# Side-chain chemistry at the interface of a minibinder and a helix-turn-helix protein

The starting design is a helical minibinder of 91 residues that rests its first and third helices against a DNA-binding helix-turn-helix (HTH) domain-containing protein from Sorangium cellulosum. All structures and outcomes described here come from calculation, and none has been tested by experiment.

Target sequence, possibly one domain of the protein: MGGMGETSPGRAPPPPPPSSDRRVETSLDAHKASERERILVALSSCNWNRVKAAQVVGLPRRTFYRRLKEYGIQ

Starting design: MNLENFSAELLEDAEMIFGIIADQYGVPSEVGRRMRRTFYSLTEDQSEDIQNRVFDAILEEEEEVMSAFKNGGYDAMDAVMAEIAEAVINQ

Predicted starting complex, target first:
Amino acid sequence: MGGMGETSPGRAPPPPPPSSDRRVETSLDAHKASERERILVALSSCNWNRVKAAQVVGLPRRTFYRRLKEYGIQ
Amino acid sequence: MNLENFSAELLEDAEMIFGIIADQYGVPSEVGRRMRRTFYSLTEDQSEDIQNRVFDAILEEEEEVMSAFKNGGYDAMDAVMAEIAEAVINQ
Repeated sequence: MGGMGETSPGRAPPPPPPSSDRRVETSLDAHKASERERILVALSSCNWNRVKAAQVVGLPRRTFYRRLKEYGIQ
Repeated sequence: MNLENFSAELLEDAEMIFGIIADQYGVPSEVGRRMRRTFYSLTEDQSEDIQNRVFDAILEEEEEVMSAFKNGGYDAMDAVMAEIAEAVINQ
């Protein structure tokens, strides 16, 4: 029996390996890359419904649209 | 119309975001520009706080606004936007 199962501590995935330079800006870049990916995942899961995707990500609608432009998403 | 009552940040957001919405719903870019002009016309005499709240309310209802355009053209879209603005202004 696997024990911990899928419902284990949930949202504590292992940190990604450090594949880029280790500078002060590296943590900001990792944060933006993570946010970009969360937005893309949310859009995909919501069939590209931006209203729902913004809610899933937890961003105010106006901020969500600013992020779409900043990250080059459509 | 007089854009002096709008902050630079809000003018920039309106231009950008109404353009994104038009593109995502597959309507001509002129529709995004019309949404922007209608928003300005509905709110130009309001405080900056009210202008931002109306803008945010329109974004919350973007699906209804776009559905109105697709079903009834510019007049229907303007009417829905006006209803949203009035609800905020009269709070």

The site is basic and mostly helical. Binder helix 1 lays Met16, Ile17, Ile20 and Ile21 across target Arg62, Tyr65, Arg66 and Lys69, with acidic residues at one end and Gln24 and Tyr25 meeting target Arg50 at the other. Helix 3 presents a largely acidic face to target Asn49, Arg50, Val51, Arg61 and Arg62.

Each new design is made from, and compared with, the best so far, called the incumbent. Substitutions are always in the binder, and target residues are labelled as such.

## The acidic face of helix 3 and its neighbors

E62D underperforms the starting design in silico. Glu62 forms a salt bridge with target Arg50, lies against target Val51 and hydrogen-bonds to target Tyr65. Aspartate trades these for a salt bridge with target Arg61, while binder Ile21 loses contact with target Tyr65. The charge is preserved, so reach probably matters here.

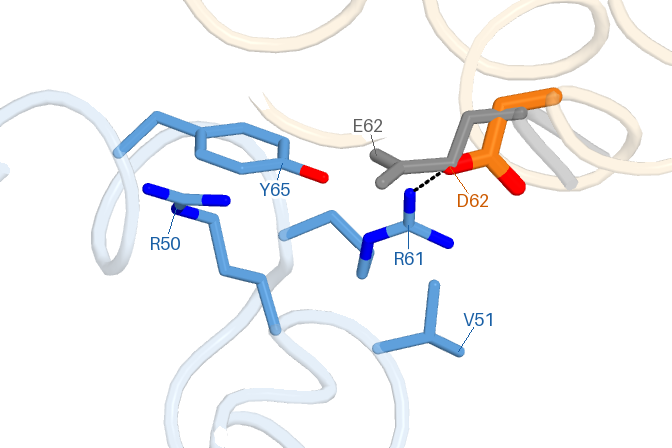
E62D with target Arg50, Val51, Arg61 and Tyr65, showing the old side chain in gray, the new one in orange and target residues in blue. Dashes in these pictures mark polar contacts in a single prediction; some don't hold up in repeat predictions, and the text doesn't count them.

N52D is predicted to be harmless but no improvement, and is not kept. The hydrogen bond from Asn52 to target Arg62 becomes a salt bridge. Binder Asp13 and Asp56 already pair with that arginine, so further charge may add little.

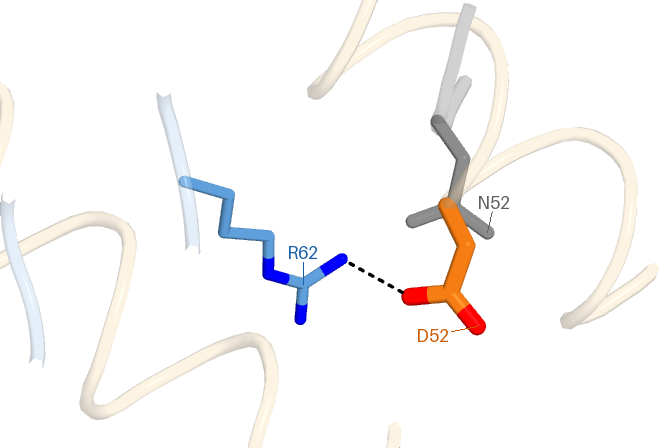
N52D beside target Arg62.

L10F/Q24K/D56H is strongly disfavored by the calculation. No reliable bound arrangement emerges, so its contacts cannot be read. Plausibly, losing the Asp56 salt bridge to target Arg62 and placing a lysine near target Arg50 both hurt, but neither is separated from the enlargement of Leu10.

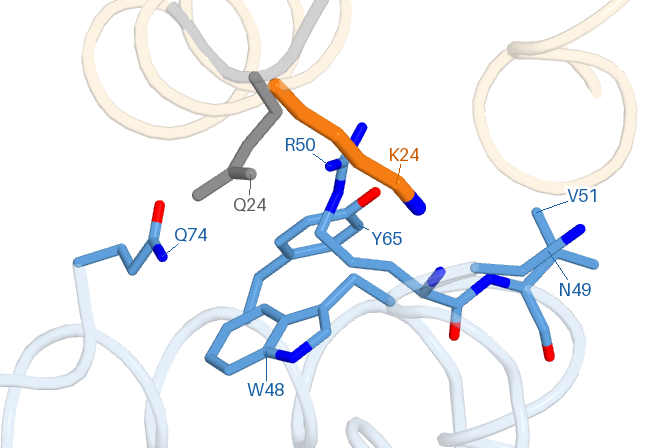
Q24K, laid onto the incumbent's pose, with target Trp48, Asn49, Arg50, Val51, Tyr65 and Gln74.

E63K is predicted to impair binding. Glu63 hydrogen-bonds to target Asn49, in a loop, and rests against target Val51. Lysine holds no lasting contact, and binder Ile21 slips off target Tyr65. A positive charge is probably ill suited to so basic a surface.

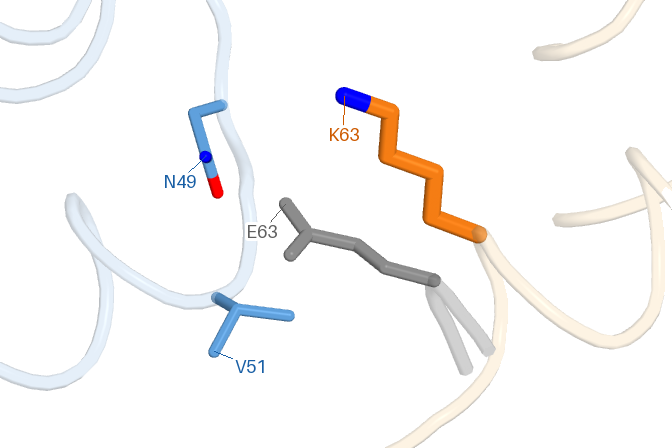
E63K near target Asn49 and Val51.

The calculation also disfavors F55Y. Both rings lie against target Arg62, so the contacts do not explain the difference. The added hydroxyl may be costly to bury without a partner.

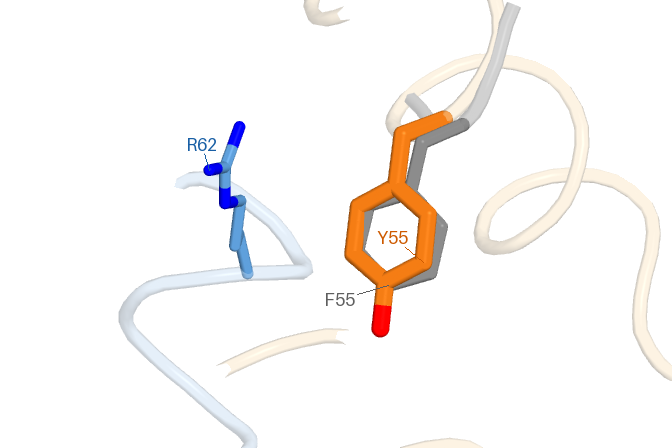
F55Y against target Arg62.

## Helix 1 and the surface around target Arg50 and Tyr65

M16A/I17T/E62Q underperforms by a wide margin in silico. The smaller residues at 16 and 17 keep target Lys69 and Tyr65 but give up target Arg66 and Arg62, respectively. Gln62 retains its contacts with target Val51 and Tyr65 but cannot form the salt bridge. Elsewhere, binder Ile20 reaches target Leu68 and binder Asp23 pairs with target Arg50, which evidently does not offset the combined loss of nonpolar bulk and charge.

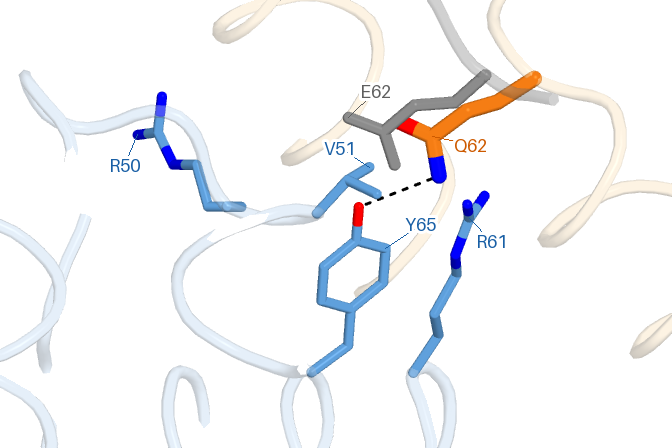
E62Q with target Arg50, Val51, Arg61 and Tyr65.

L10M/Y25K/E63A is predicted to be very harmful. Position 10 only grazes target Arg62, before and after. Lys25 loses the tyrosine's contact with target Arg50, Ala63 leaves target Asn49 and Val51, and binder Ile21 parts from target Tyr65. This edge of the interface appears to loosen, though no single substitution can be blamed.

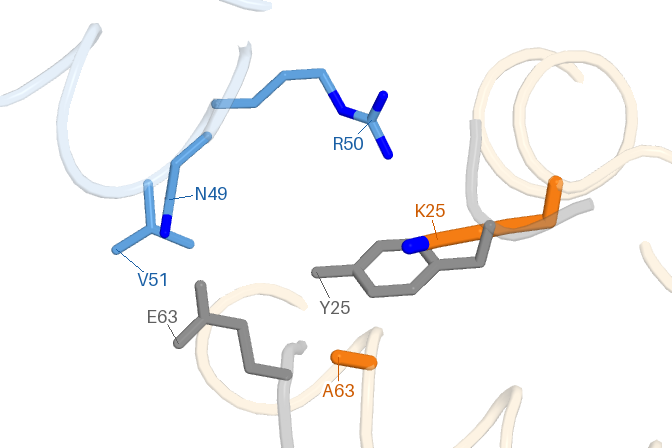
E63A and Y25K near target Asn49, Arg50 and Val51.

Q24N outperforms the starting design in silico and becomes the incumbent. Both amides lie against target Arg50 and hydrogen-bond to it, so the contacts leave the gain unexplained. The shorter side chain may sacrifice less flexibility on binding.

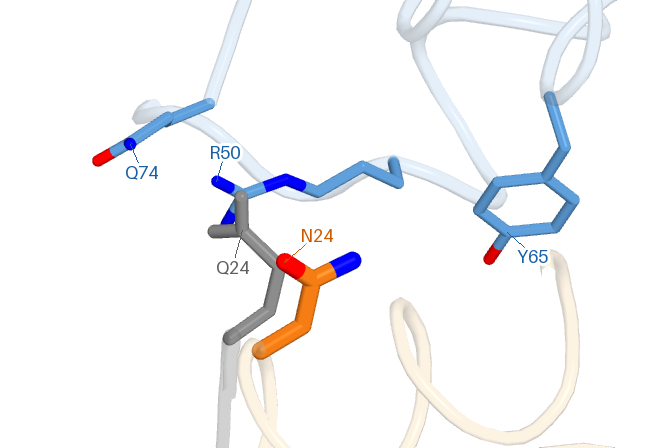
Q24N with target Arg50, Tyr65 and Gln74.

I20M is predicted to improve binding and is carried forward alongside Q24N. Ile20 rests on target Tyr65, whereas the longer, unbranched methionine extends to target Leu68, a nonpolar partner that seems to suit it. Binder Asn24 loses its hydrogen bond to target Arg50, suggesting that this bond is dispensable.

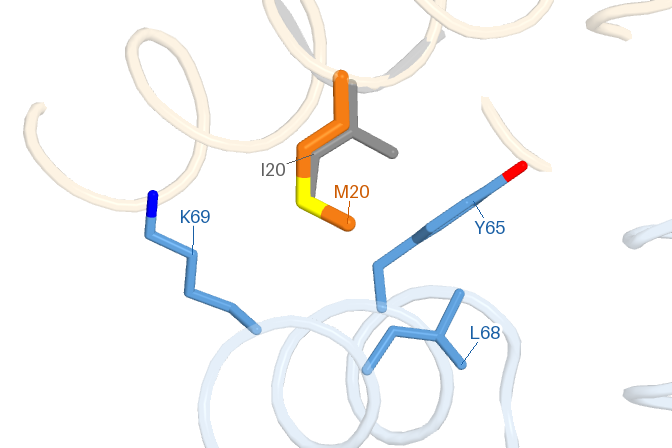
I20M with target Tyr65, Leu68 and Lys69.

N24Q/E60D/A87R is disfavored by the calculation. Gln24 restores the hydrogen bond to target Arg50, and binder Met20 gains contact with target Tyr65. Asp60 keeps the salt bridge to target Arg61 but no longer lies along its side chain, and position 87, in helix 4, remains outside the interface. The added contacts do not ensure a better result, and the cause of the decline is not isolated.

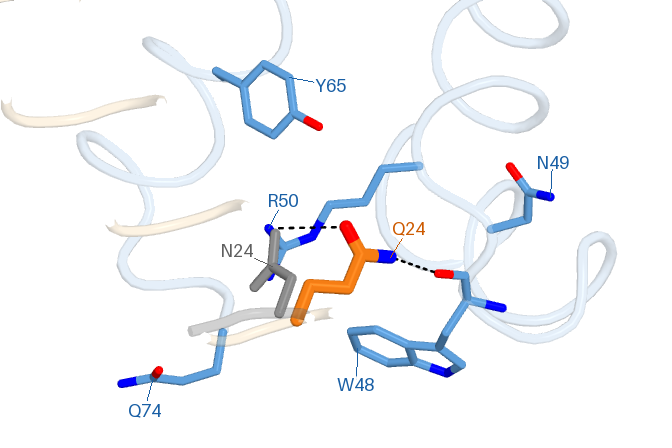
N24Q with target Trp48, Asn49, Arg50, Tyr65 and Gln74.

## The periphery and the surface around target Arg61 and Arg62

A8P/E15R/S67A is favored by the calculation, and all three substitutions join the incumbent. None of these positions, in helices 1 and 3, makes lasting contact with the target before or after. An effect on the binder's own fold is possible, but the contacts offer no explanation and the credit cannot be divided.

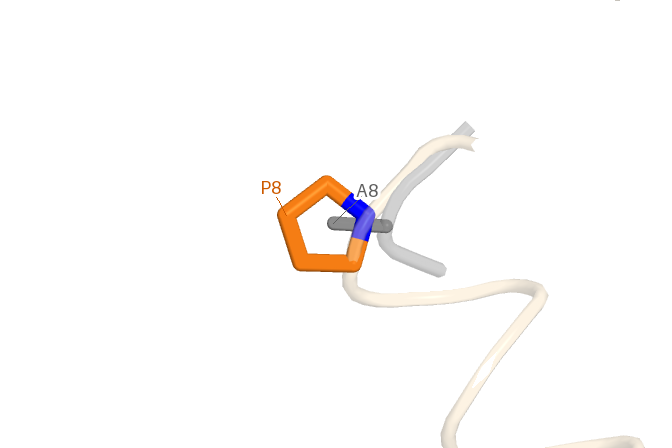
A8P, with no target residue close enough to be drawn.

L59R is predicted to impair binding severely. Leu59 nestles against target Arg61 and Arg62 and makes a backbone hydrogen bond to the former. With arginine here, the complex cannot be modelled with confidence. The likely reason is that leucine covers the nonpolar stems of the target arginines, whereas another arginine brings like charges together.

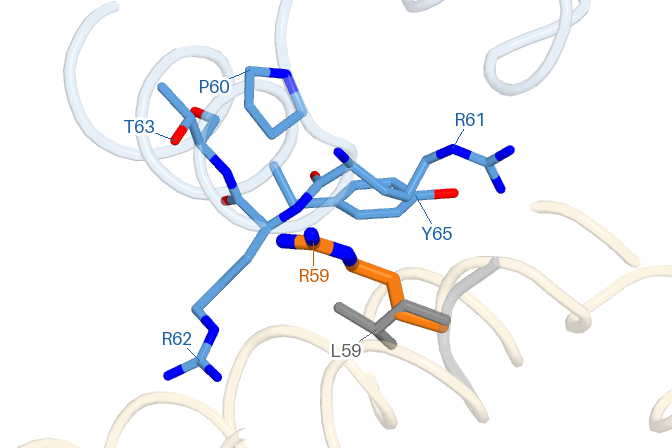
L59R, laid onto the incumbent's pose, with target Pro60, Arg61, Arg62, Thr63 and Tyr65.

E12R/N52D/E60N underperforms in silico. Position 12 stays clear of the target. Asp52 exchanges the asparagine's hydrogen bonds to target Arg62, including a backbone bond, for a salt bridge. Asn60 loses the salt bridge to target Arg61 and only brushes it. Since N52D alone was neutral in an earlier background, E60N is the likelier cause, although E12R also makes the binder less acidic.

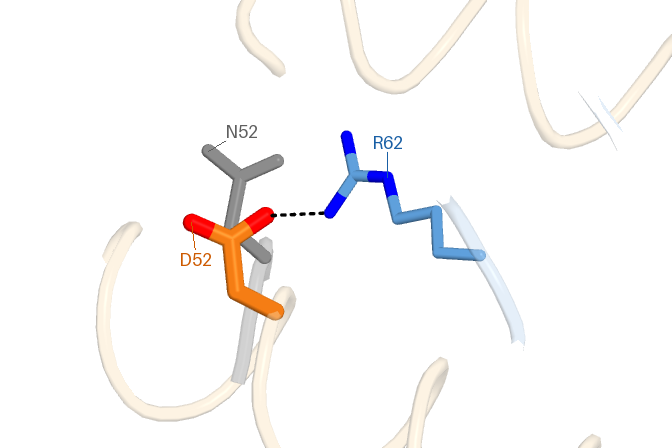
N52D beside target Arg62.

The calculation heavily disfavors L10Q/D13E/L59H. It yields no trustworthy placement of the binder. In the incumbent, Asp13 bridges target Arg62 and Arg66, and glutamate may be too long for that geometry. Histidine puts a polar ring in place of Leu59, which fits a preference for a nonpolar residue there, though the substitutions are not separated.

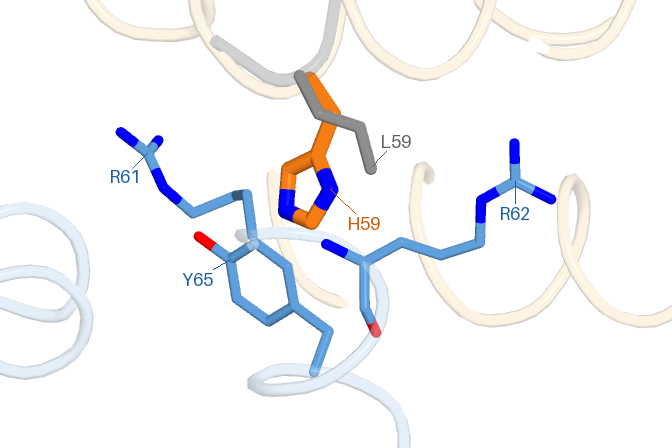
L59H, laid onto the incumbent's pose, with target Arg61, Arg62 and Tyr65.

## Both helices along target Arg50, Arg61 and Tyr65

N24Q, this time alone, is predicted to be harmful. Both residues touch target Arg50 without a hydrogen bond, so the contacts again give no reason. The preference for asparagine nevertheless holds in this background too, and may account for part of the result for N24Q/E60D/A87R.

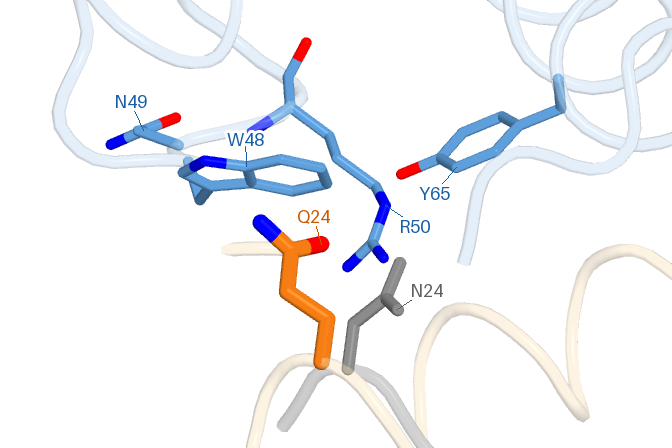
N24Q with target Trp48, Asn49, Arg50 and Tyr65.

I17Y greatly underperforms the incumbent in silico. Ile17 spans target Arg62 and Tyr65, while tyrosine keeps only the latter. Binder Asp13 loses its close packing with target Arg62, Ile21 leaves target Tyr65, and Glu62 loses the salt bridge it makes with target Arg61 in the incumbent. Such widespread changes suggest that the ring is too large for the space.

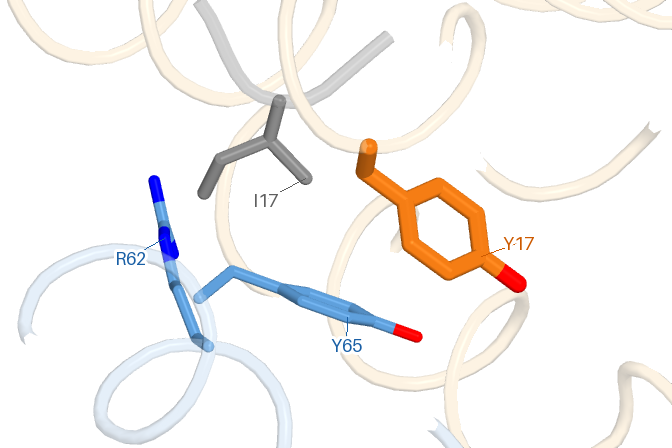
I17Y with target Arg62 and Tyr65.

V27Q/E60G/E63D is predicted to be highly harmful. Position 27, in a loop, stays off the target. Gly60 forfeits the salt bridge and packing with target Arg61, and may also weaken helix 3. Asp63 leaves target Val51 and merely skims target Asn49, while binder Asn52 loses its backbone hydrogen bond to target Arg62. The two glutamates probably matter, but their shares are unresolved.

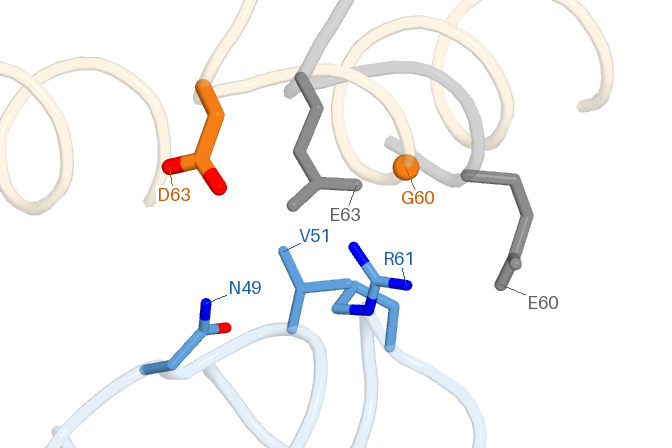
E60G and E63D near target Asn49, Val51 and Arg61.

## What the target asks of a binder

The best design overall carries A8P/E15R/I20M/Q24N/S67A. It far outperforms the starting design in silico, and its interface is predicted with confidence.

Final design: MNLENFSPELLEDARMIFGMIADNYGVPSEVGRRMRRTFYSLTEDQSEDIQNRVFDAILEEEEEVMAAFKNGGYDAMDAVMAEIAEAVINQ

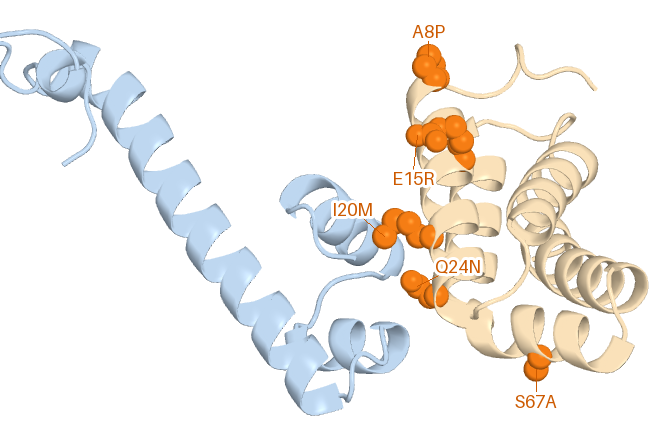
The final complex, with the target in pale blue, the binder in pale orange and side chains that differ from the start as orange spheres.

The predictions favor a binder that meets the target's arginines with both charge and nonpolar surface. Asp13 and Asp56 supply carboxylates to target Arg62, with Asp13 also reaching target Arg66, while position 52 tolerates asparagine or aspartate. Glutamate is favored at 60, 62 and 63, where its length allows packing against target Arg61 or Val51, and Glu62 also hydrogen-bonds to target Tyr65. The evidence is direct at 62 and 63, whereas 13, 56 and 60 change only in combination with other positions.

Among the nonpolar residues, the predictions favor Leu59 and Phe55 against the arginine stems, a medium-sized Ile17 between target Arg62 and Tyr65, and a flexible Met20 reaching target Leu68. Met16 and Ile21 complete this surface. Beside target Arg50, asparagine is preferred to glutamine at 24.

The calculation disfavors positive charge at 59 or 63, a shortened acid at 62, and tyrosine at 17 or 55. An extra salt bridge or hydrogen bond does not by itself ensure better predicted binding, and positions outside the interface can also influence the result.